Mutations in a Nanobody Against the Thiamine Biosynthesis Protein ThiS

The target is the thiamine biosynthesis protein ThiS from Flavobacteriaceae, and the binder is a nanobody; residues are numbered sequentially along each chain.

Target sequence: MINIKVNHTSYQFPAQVTLDQILTQLDISVSGIAVAINEHIITRSQWVSTIPNDGDAVLIIKATQGG

Starting nanobody, the first incumbent: EVQLVESGGGLVQPGGSLRLSCAASGRTSSIRLMAWFRQAPGQEREFVAGITWNGFVMLYADSVRGRFTNSRDNSKNTLYLQMNSLRAEDTAVYYCAALVGRNLLRMHRLEVYDYWGQGTLVTVSS

Backbone model:
């Protein structure tokens, strides 16, 4: 198990977890979100190939709904 | 439609160990997450440890990290909390909770849990 912060809370995941697996396992609605790792935006097409390192910070940012 | 029954509480000396069990019954296939909370007299109920039903994601409160271990037995629909190196401040009623909802980012917050057990008392005293 490795430690990955998701929105400032440190969870434990198996090593080699992909970003898409993090979102799926945490049951995150993927509609209208942006995701960053250590302040670098990871595009939706890269989620399945992105493997965070132990200690990385994942930030999930909800796009605002229109007015 | 989910029932949770805790067991395994008791009196133990400081430095000792205890294992709590939480048996889940009913519509257990809908459970996404289970957790332990605890409440000492006069205190708010606080998060102890959480684990997704498939065991893929775990979270521990800082005060118990390295001493307590969550685990599951899928064949028995049972969550275990192995508590080692117990201290007097671990004295509390321990509650099992289950989440069937969405957005697991808040697994440490008690307001997101749908079902609760009745609690089991753990007393750490010499």

Both the structures and the binding effects described here were computed, not measured in the laboratory.

1. Trial 1 combined T52K in CDR2 with L104S and L105W in CDR3. The triple mutant was a far poorer predicted binder, so the incumbent stayed. In the incumbent, Leu104 paired backbone to backbone with target Leu26 and lay against Leu26 and Asp27. Leu105 reached target Val6, Ile28 and Ile60, and its backbone bonded to Tyr11. Thr52 only brushed Gln25. The variant could not be placed reliably, so its new contacts are unknown. Serine offers much less nonpolar surface than leucine, and tryptophan is much bulkier; either change may have disturbed this greasy patch.

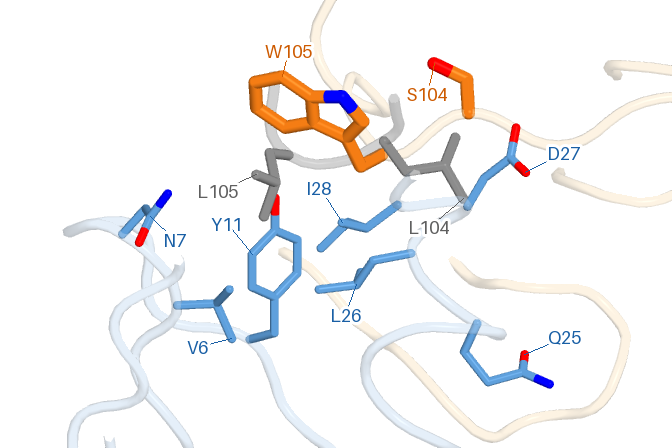
Close-up of L105W and L104S near target residues Val6, Tyr11, Leu26, Asp27 and Ile28, with the old side chains gray, the new ones orange and the target's residues blue. The close-ups each come from a single predicted structure, whose polar contacts are dashed; a bond that most other predictions lack is treated as absent in the text.

2. Trial 2 brought together R32M in CDR1, V57Y in CDR2 and M107I in CDR3. Computed binding went down sharply, and the incumbent was kept. Arg32 had formed a salt bridge with target Asp27, Val57 had nestled against Tyr11, Phe13 and Leu26, and Met107 had rested on Tyr11. No dependable structure was obtained for the variant. Methionine carries no charge, so loss of the salt bridge is a likely contributor, though the three mutations cannot be separated.

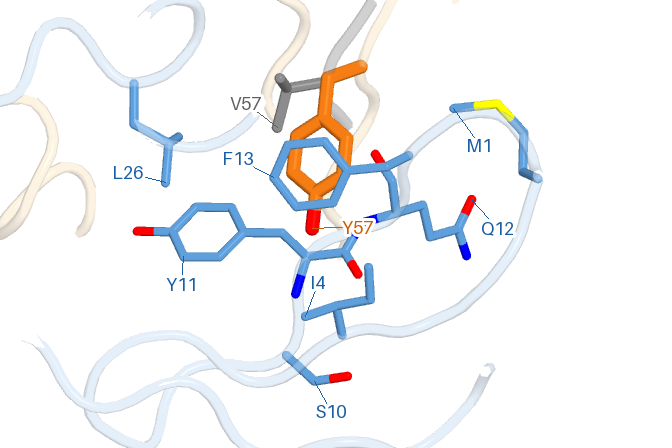
Close-up of V57Y, laid onto the earlier design's pose, near target residues Tyr11, Phe13 and Leu26.

3. Trial 3 tested M58K in CDR2 with H108D and V112I in CDR3. Predicted binding was essentially unchanged, and the incumbent was retained. Lys58 still lay against target Met1 and kept the backbone-to-backbone hydrogen bond with Gln12. His108 had made only a slight contact with Thr9, which Asp108 gave up, and residue 112 touched nothing on the target before or after. The carbon chain of lysine can probably cover Met1 much as methionine did, which would fit the flat result.

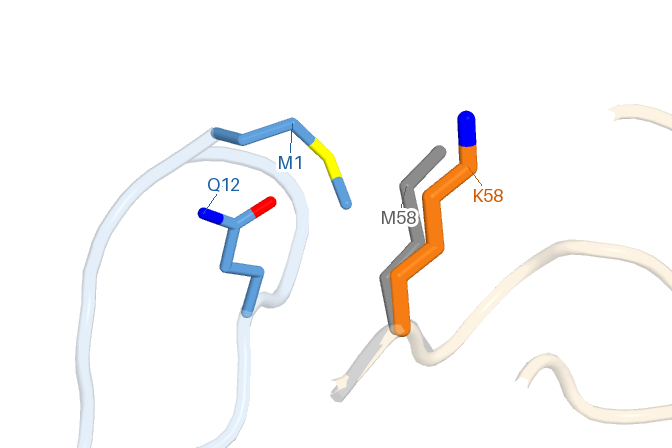
Close-up of M58K near target residues Met1 and Gln12.

4. Trial 4 paired R32V in CDR1 with L105Y in CDR3. The double mutant was predicted to destabilize the complex severely, leaving the incumbent in place. Arg32 had been the salt-bridge partner of target Asp27, while Leu105 had filled a nonpolar area formed by Val6, Ile28 and Ile60. The variant's pose was too uncertain to show what replaced these contacts. Valine cannot form a salt bridge, which plausibly accounts for part of the loss; the share due to tyrosine is unknown.

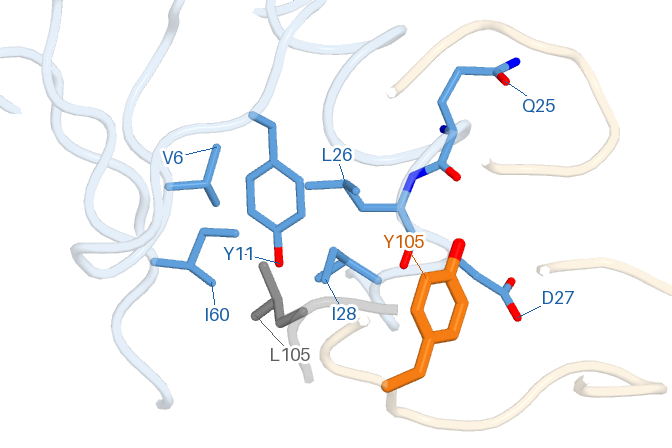
Close-up of L105Y, laid onto the earlier design's pose, near target residues Val6, Tyr11, Ile28 and Ile60.

5. Trial 5 joined R32K in CDR1 to F56L and V57I in CDR2. This variant was a poorer predicted binder, and the incumbent stood. Before the change, Arg32 bridged to target Asp27, Phe56 covered Phe13, Pro14, Val17 and Gln25, and Val57 sat against Tyr11, Phe13 and Leu26. The new arrangement was not resolved with any confidence. All three mutations were conservative, since lysine keeps the positive charge and leucine and isoleucine stay nonpolar, so general chemistry does not single out a cause.

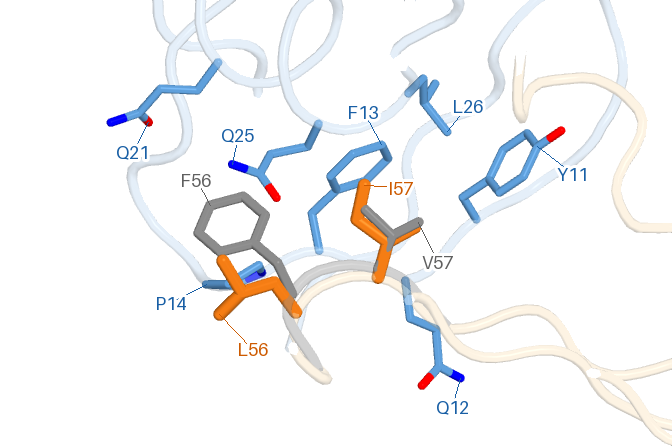
Close-up of F56L and V57I near target residues Tyr11, Phe13, Pro14, Gln25 and Leu26.

6. Trial 6 united V57L in CDR2 with R102Y and H108Q in CDR3. Computed binding fell by a large margin, and the incumbent was not replaced. Val57 had contacted target Tyr11, Phe13 and Leu26; Arg102 had lain along Asp27; His108 had scarcely met Thr9. The model gave no trustworthy placement for the variant. Replacing Arg102 with tyrosine removed a positive charge beside the acidic Asp27, which may have hurt, but the larger side chain at position 57 remains an equally open explanation.

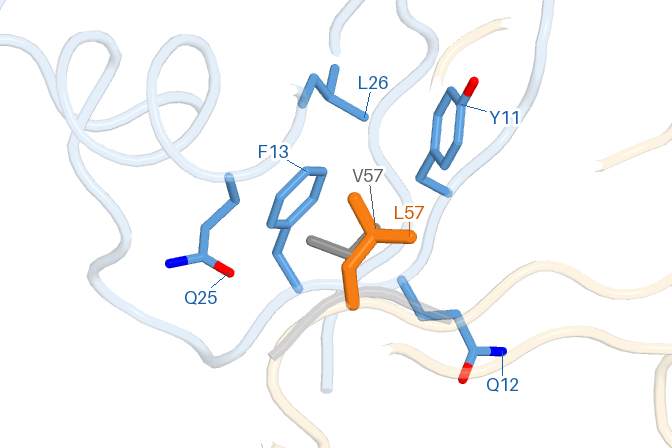
Close-up of V57L near target residues Tyr11, Phe13, Gln25 and Leu26.

7. Trial 7 placed G101K and L104Y together in CDR3. The pair was predicted to destabilize the complex, and the incumbent was carried on. Gly101 had come only marginally near target Asp27. Leu104 had done more, with its backbone pairing to Leu26 and its side chain resting on Leu26 and Asp27. Where the new residues settled is unclear. Lysine could in principle have suited Asp27, so the decline may reflect the bulkier, more polar tyrosine at position 104, although the trial does not isolate it.

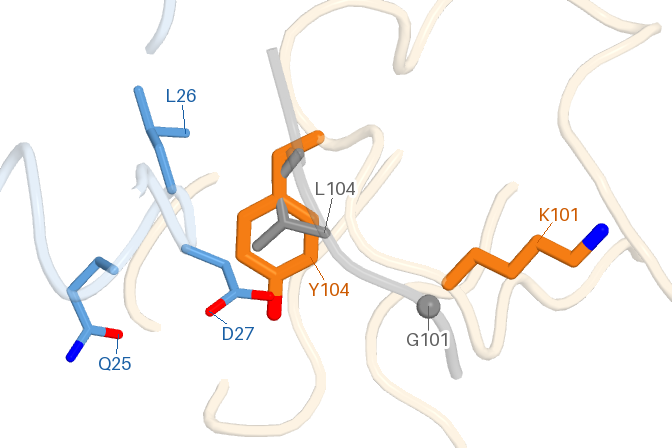
Close-up of L104Y and G101K near target residues Gln25, Leu26 and Asp27.

8. Trial 8 introduced F56L and M58S in CDR2 and L105Q in CDR3. The result was a poorer predicted binder, so the incumbent remained. Phe56 had covered target Phe13, Pro14, Val17 and Gln25; Met58 had touched Met1 and hydrogen-bonded to Gln12 through its backbone; Leu105 had occupied the Val6, Ile28 and Ile60 area. The variant's contacts could not be assigned. Serine and glutamine both put polar groups where nonpolar ones had been, a plausible reason for weaker binding.

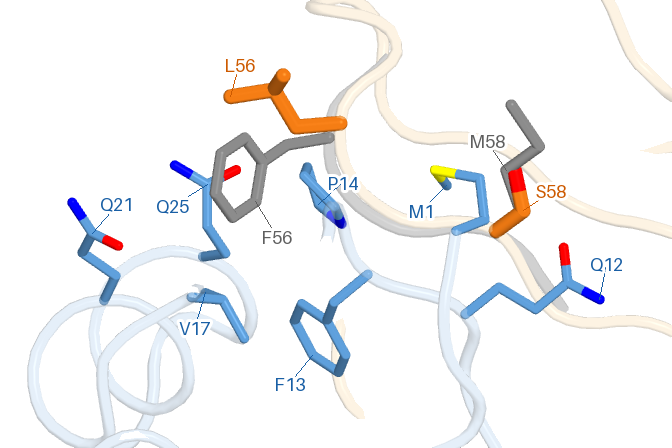
Close-up of F56L and M58S near target residues Met1, Gln12, Phe13, Pro14 and Gln25.

9. Trial 9 coupled F56Y in CDR2 with L105P in CDR3. Predicted binding was much weaker, and the incumbent held. Phe56 had met target Phe13, Pro14, Val17 and Gln25, and Leu105 had combined nonpolar contacts with a backbone hydrogen bond to Tyr11. No reliable pose emerged. Proline lacks a backbone N–H and restricts the chain, so it may have disrupted the loop, but F56Y was present too and its effect cannot be subtracted.

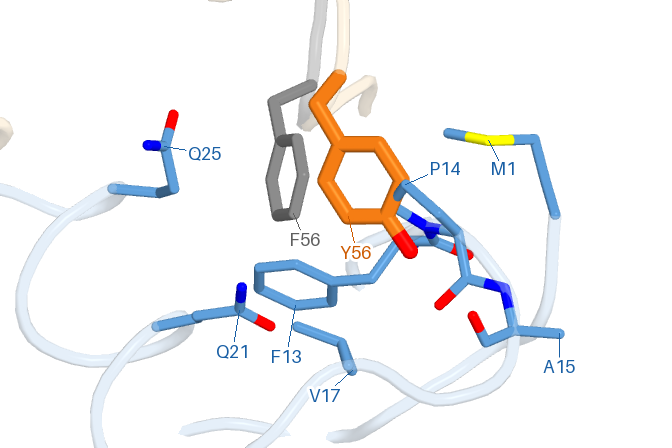
Close-up of F56Y, laid onto the earlier design's pose, near target residues Phe13, Pro14, Val17 and Gln25.

10. Trial 10 tried F56Y again, now with G101L in CDR3. The complex was predicted to be less stable, and the incumbent persisted. The contacts at stake were those of Phe56 with target Phe13, Pro14, Val17 and Gln25, and the faint touch of Gly101 on Asp27. The variant's position was again uncertain. Tyrosine adds a polar hydroxyl to a largely nonpolar contact, and leucine adds bulk beside a charged residue; either could have contributed.

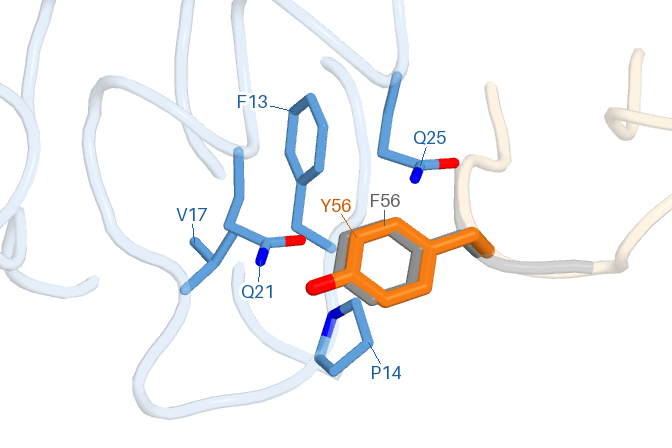
Close-up of F56Y near target residues Phe13, Pro14, Val17 and Gln25.

11. Trial 11 carried two CDR3 mutations, G101D and N103I. It was a far poorer predicted binder than the incumbent, which was kept. Both original residues had made only light contact, Gly101 with target Asp27 and Asn103 with Leu26 and Asp27. The variant could not be modelled with assurance. A new aspartate near the target's own aspartate would be expected to repel it, a simple possible cause, though N103I may also have mattered.

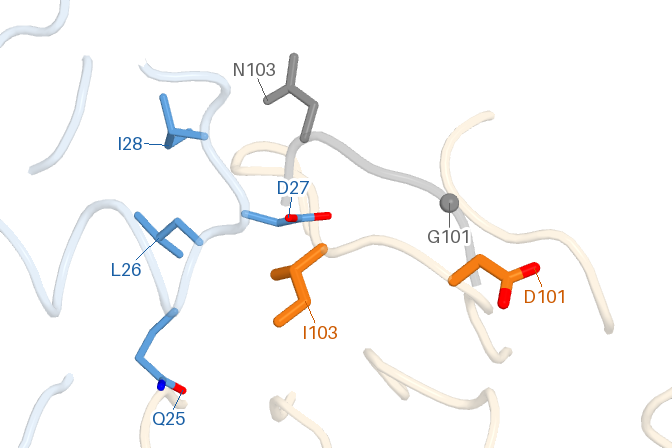
Close-up of N103I and G101D, laid onto the earlier design's pose, near target residues Leu26, Asp27 and Ile28.

12. Trial 12 combined F56L in CDR2 with R106G and M107W in CDR3. The triple mutant was a better predicted binder and became the new incumbent. Leu56 kept its contacts with target Pro14 and Gln25 but lost those with Phe13 and Val17. Gly106 gave up a slight touch on Tyr11, while Trp107 still lay against that residue. Elsewhere, Val57 lost Leu26 and Leu105 lost Val6. Tryptophan's broad aromatic surface against Tyr11 may have outweighed these losses, but no single mutation can be credited.

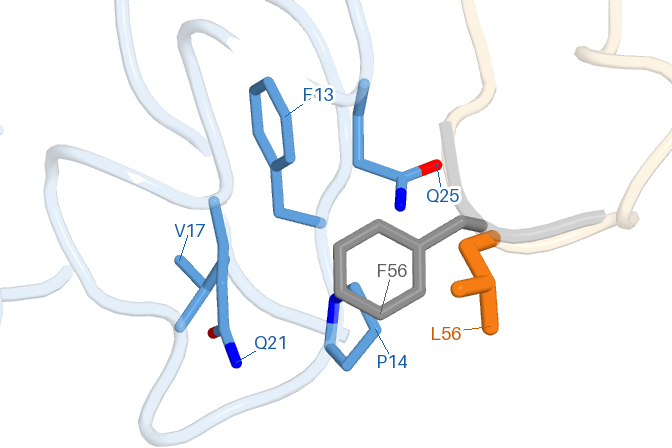
Close-up of F56L near target residues Phe13, Pro14, Val17 and Gln25.

13. Trial 13 added L99R and N103D, both in CDR3. Computed binding went up, and this design took over as the incumbent. Residue 99 made no steady target contact before or after. Asn103 had only skimmed target Leu26, Asp27 and Ile28, whereas Asp103 formed a backbone-to-backbone hydrogen bond with Asp27. That added bond may have helped. It does not involve the new carboxylate directly, and the contribution of L99R is not explained by contacts.

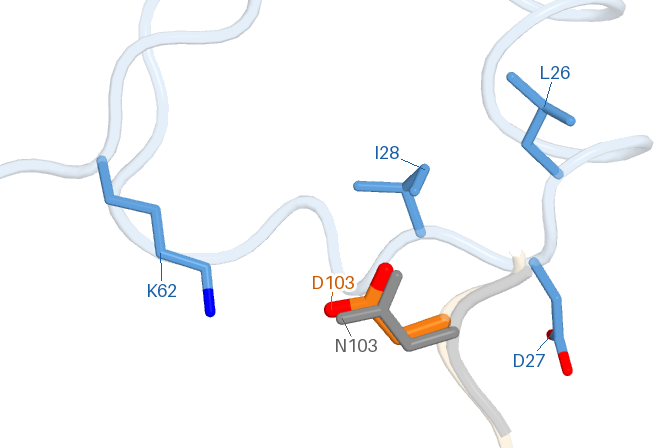
Close-up of N103D near target residues Leu26, Asp27, Ile28 and Lys62.

14. Trial 14 changed the new incumbent by N54K in CDR2 and D103S and L104I in CDR3. The variant was predicted to be far less stable, and the incumbent survived. Lys54 lost the hydrogen bond that Asn54 had made to target Gln25. Ser103 kept a backbone hydrogen bond to Asp27, but Ile104 lost the backbone pairing with Leu26 and only grazed Asp27. Leu56 also moved off Pro14. Since isoleucine is as nonpolar as leucine, the damage probably came from lost hydrogen bonds and fit, not from polarity at position 104.

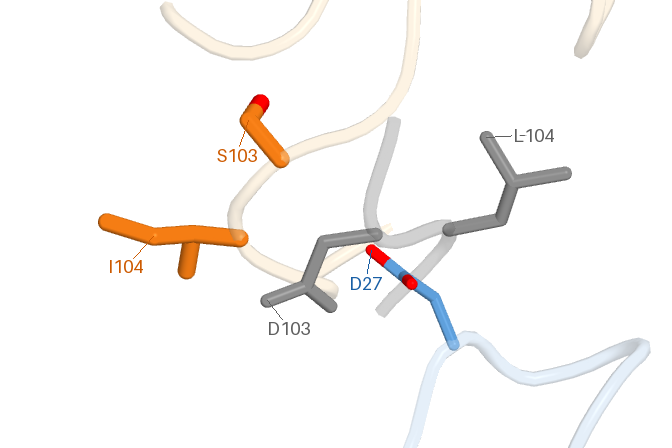
Close-up of L104I and D103S near target residue Asp27, with the old binder laid onto the new pose.

15. Trial 15 reversed an earlier change with L56F and added V57S in CDR2 and D103G in CDR3. Predicted binding dropped heavily, and the incumbent was unchanged. Leu56 had rested on target Pro14 and Gln25, Val57 on Tyr11, Phe13 and Gln25, and Asp103 had paired with Asp27 through the backbone. The variant's own contacts were not established. Serine is smaller and more polar than valine, so a weakened nonpolar contact at position 57 is one likely factor among three.

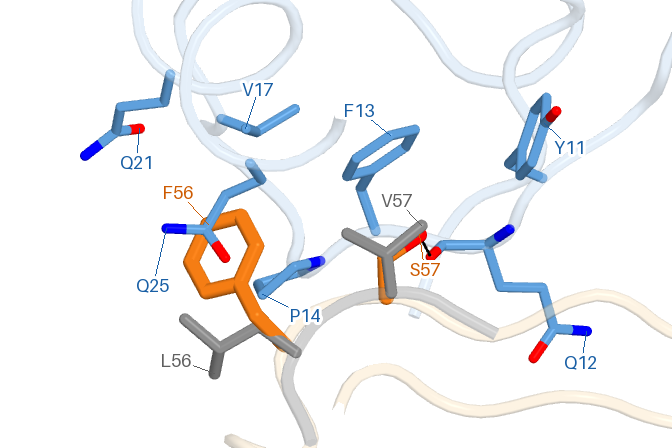
Close-up of L56F and V57S near target residues Tyr11, Phe13, Pro14 and Gln25.

16. Trial 16 consisted of M34L in CDR1 and N54S in CDR2. The double mutant was a better predicted binder and became the incumbent. Ser54 preserved the hydrogen bond to target Gln25 that Asn54 had made, as a small polar side chain plausibly can. Residue 34 had no steady contact with the target in either design. The contacts therefore show why N54S was tolerated, but not why binding was predicted to improve.

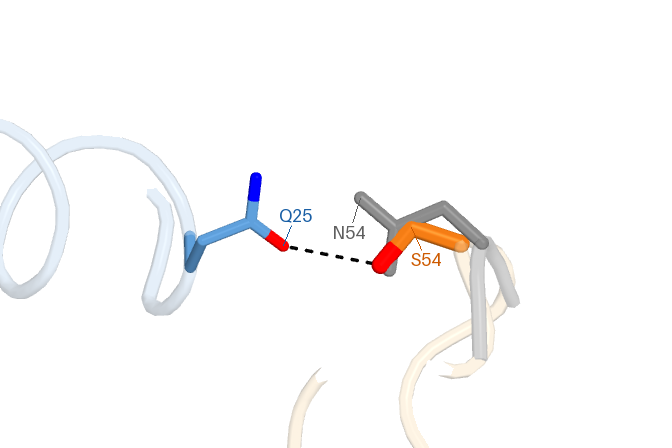
Close-up of N54S near target residue Gln25.

17. Trial 17 set R32Y in CDR1 beside D103N in CDR3. This was a much poorer predicted binder, and the incumbent was preserved. Arg32 had still been bridging to target Asp27, and Asp103 had been paired with the same residue by backbone hydrogen bonding. The variant's pose was not dependable. Tyrosine is neutral and cannot replace arginine in a salt bridge, which probably explains some of the loss; the effect of D103N is not separable.

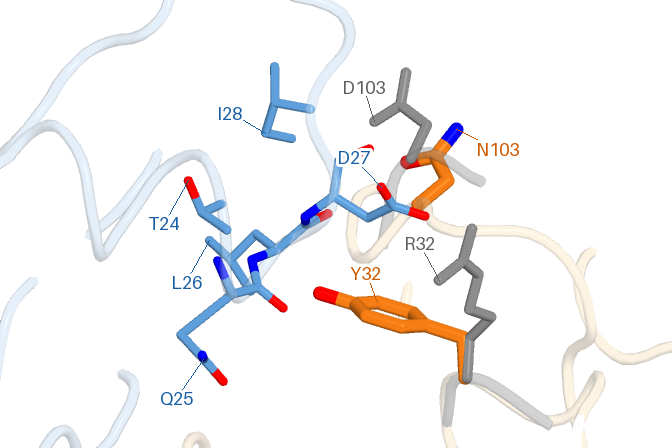
Close-up of D103N and R32Y, laid onto the earlier design's pose, near target residues Gln25, Leu26, Asp27 and Ile28.

18. Trial 18 assembled M58L in CDR2 with V100T and V112I in CDR3. The mutations were together predicted to stabilize the complex, and the design became the incumbent. Leu58 kept the backbone-to-backbone hydrogen bond with target Gln12 but no longer touched Met1. Residues 100 and 112 made no steady target contact before or after. Nothing was gained at the interface that would account for the improvement, so its cause remains open.

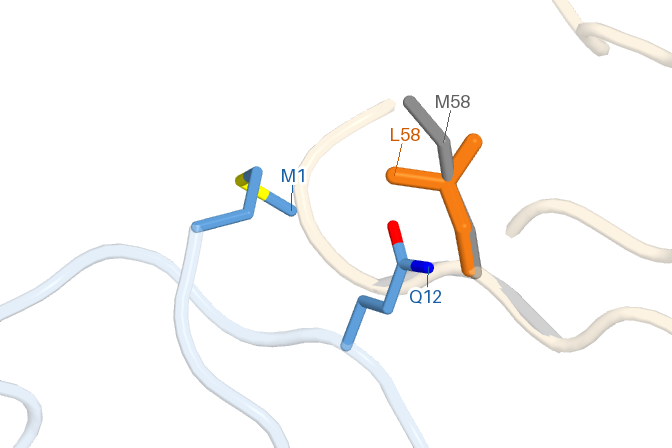
Close-up of M58L near target residues Met1 and Gln12.

19. Trial 19 altered CDR3 with L104E and G106N. Computed binding went down, and the incumbent was not displaced. Glu104 lost the backbone pairing with target Leu26 and the contact with Asp27, retaining only a light touch on Leu26. Asn106 lost the faint contact Gly106 had made with Tyr11. There were gains too: Asp103 formed a salt bridge with Lys62, and Leu105 reached Val6 and Asn7. They evidently did not compensate, perhaps because a negative charge at position 104 suits neither Leu26 nor nearby Asp27.

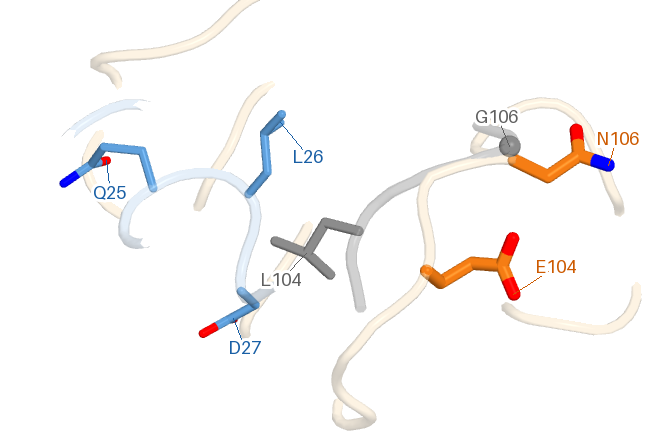
Close-up of L104E and G106N near target residues Gln25, Leu26 and Asp27.

The best design overall was the one from trial 18, predicted to bind far better than the starting nanobody: EVQLVESGGGLVQPGGSLRLSCAASGRTSSIRLLAWFRQAPGQEREFVAGITWSGLVLLYADSVRGRFTNSRDNSKNTLYLQMNSLRAEDTAVYYCAARTGRDLLGWHRLEIYDYWGQGTLVTVSS

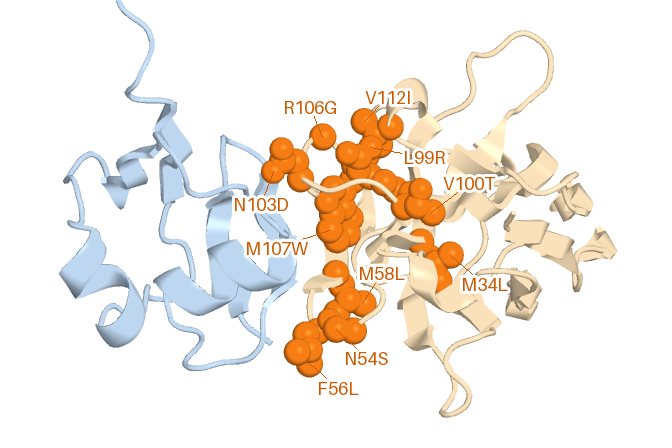
The whole final complex, with the target pale blue, the binder pale orange and the side chains that differ from the start shown as orange spheres.

What this target wants from a binder, as far as the predictions favor it, is a positive charge facing Asp27 and nonpolar side chains around it. Arginine at position 32 supplied the salt bridge throughout, and in the final model Arg102 formed one as well. Every variant that replaced Arg32 was predicted to be worse, even with lysine, though always alongside other mutations. Acidic side chains facing Asp27 are best avoided at positions 101 and 104. Position 103 is an exception, since aspartate there accompanied a gain and a backbone bond to Asp27.

Leucine is the favored choice at positions 104 and 105, where it meets Leu26, Asp27 and Ile28; no replacement tried at either was in an improved design. Valine at position 57, against Tyr11, Phe13 and Gln25, showed the same pattern with both larger and smaller substitutes. Position 54 appears to need a small polar residue that can hydrogen-bond to Gln25, and serine or asparagine served, while lysine lost the bond.

Other positions allow more freedom. Leucine at position 56 and tryptophan at position 107, facing Pro14 with Gln25 and Tyr11 respectively, arrived together in an improved design, so their separate merits are unproven. Position 58 accepted methionine, lysine or leucine while its backbone held Gln12. Some gains came with mutations that touched nothing on the target, a reminder that contacts alone do not explain every prediction.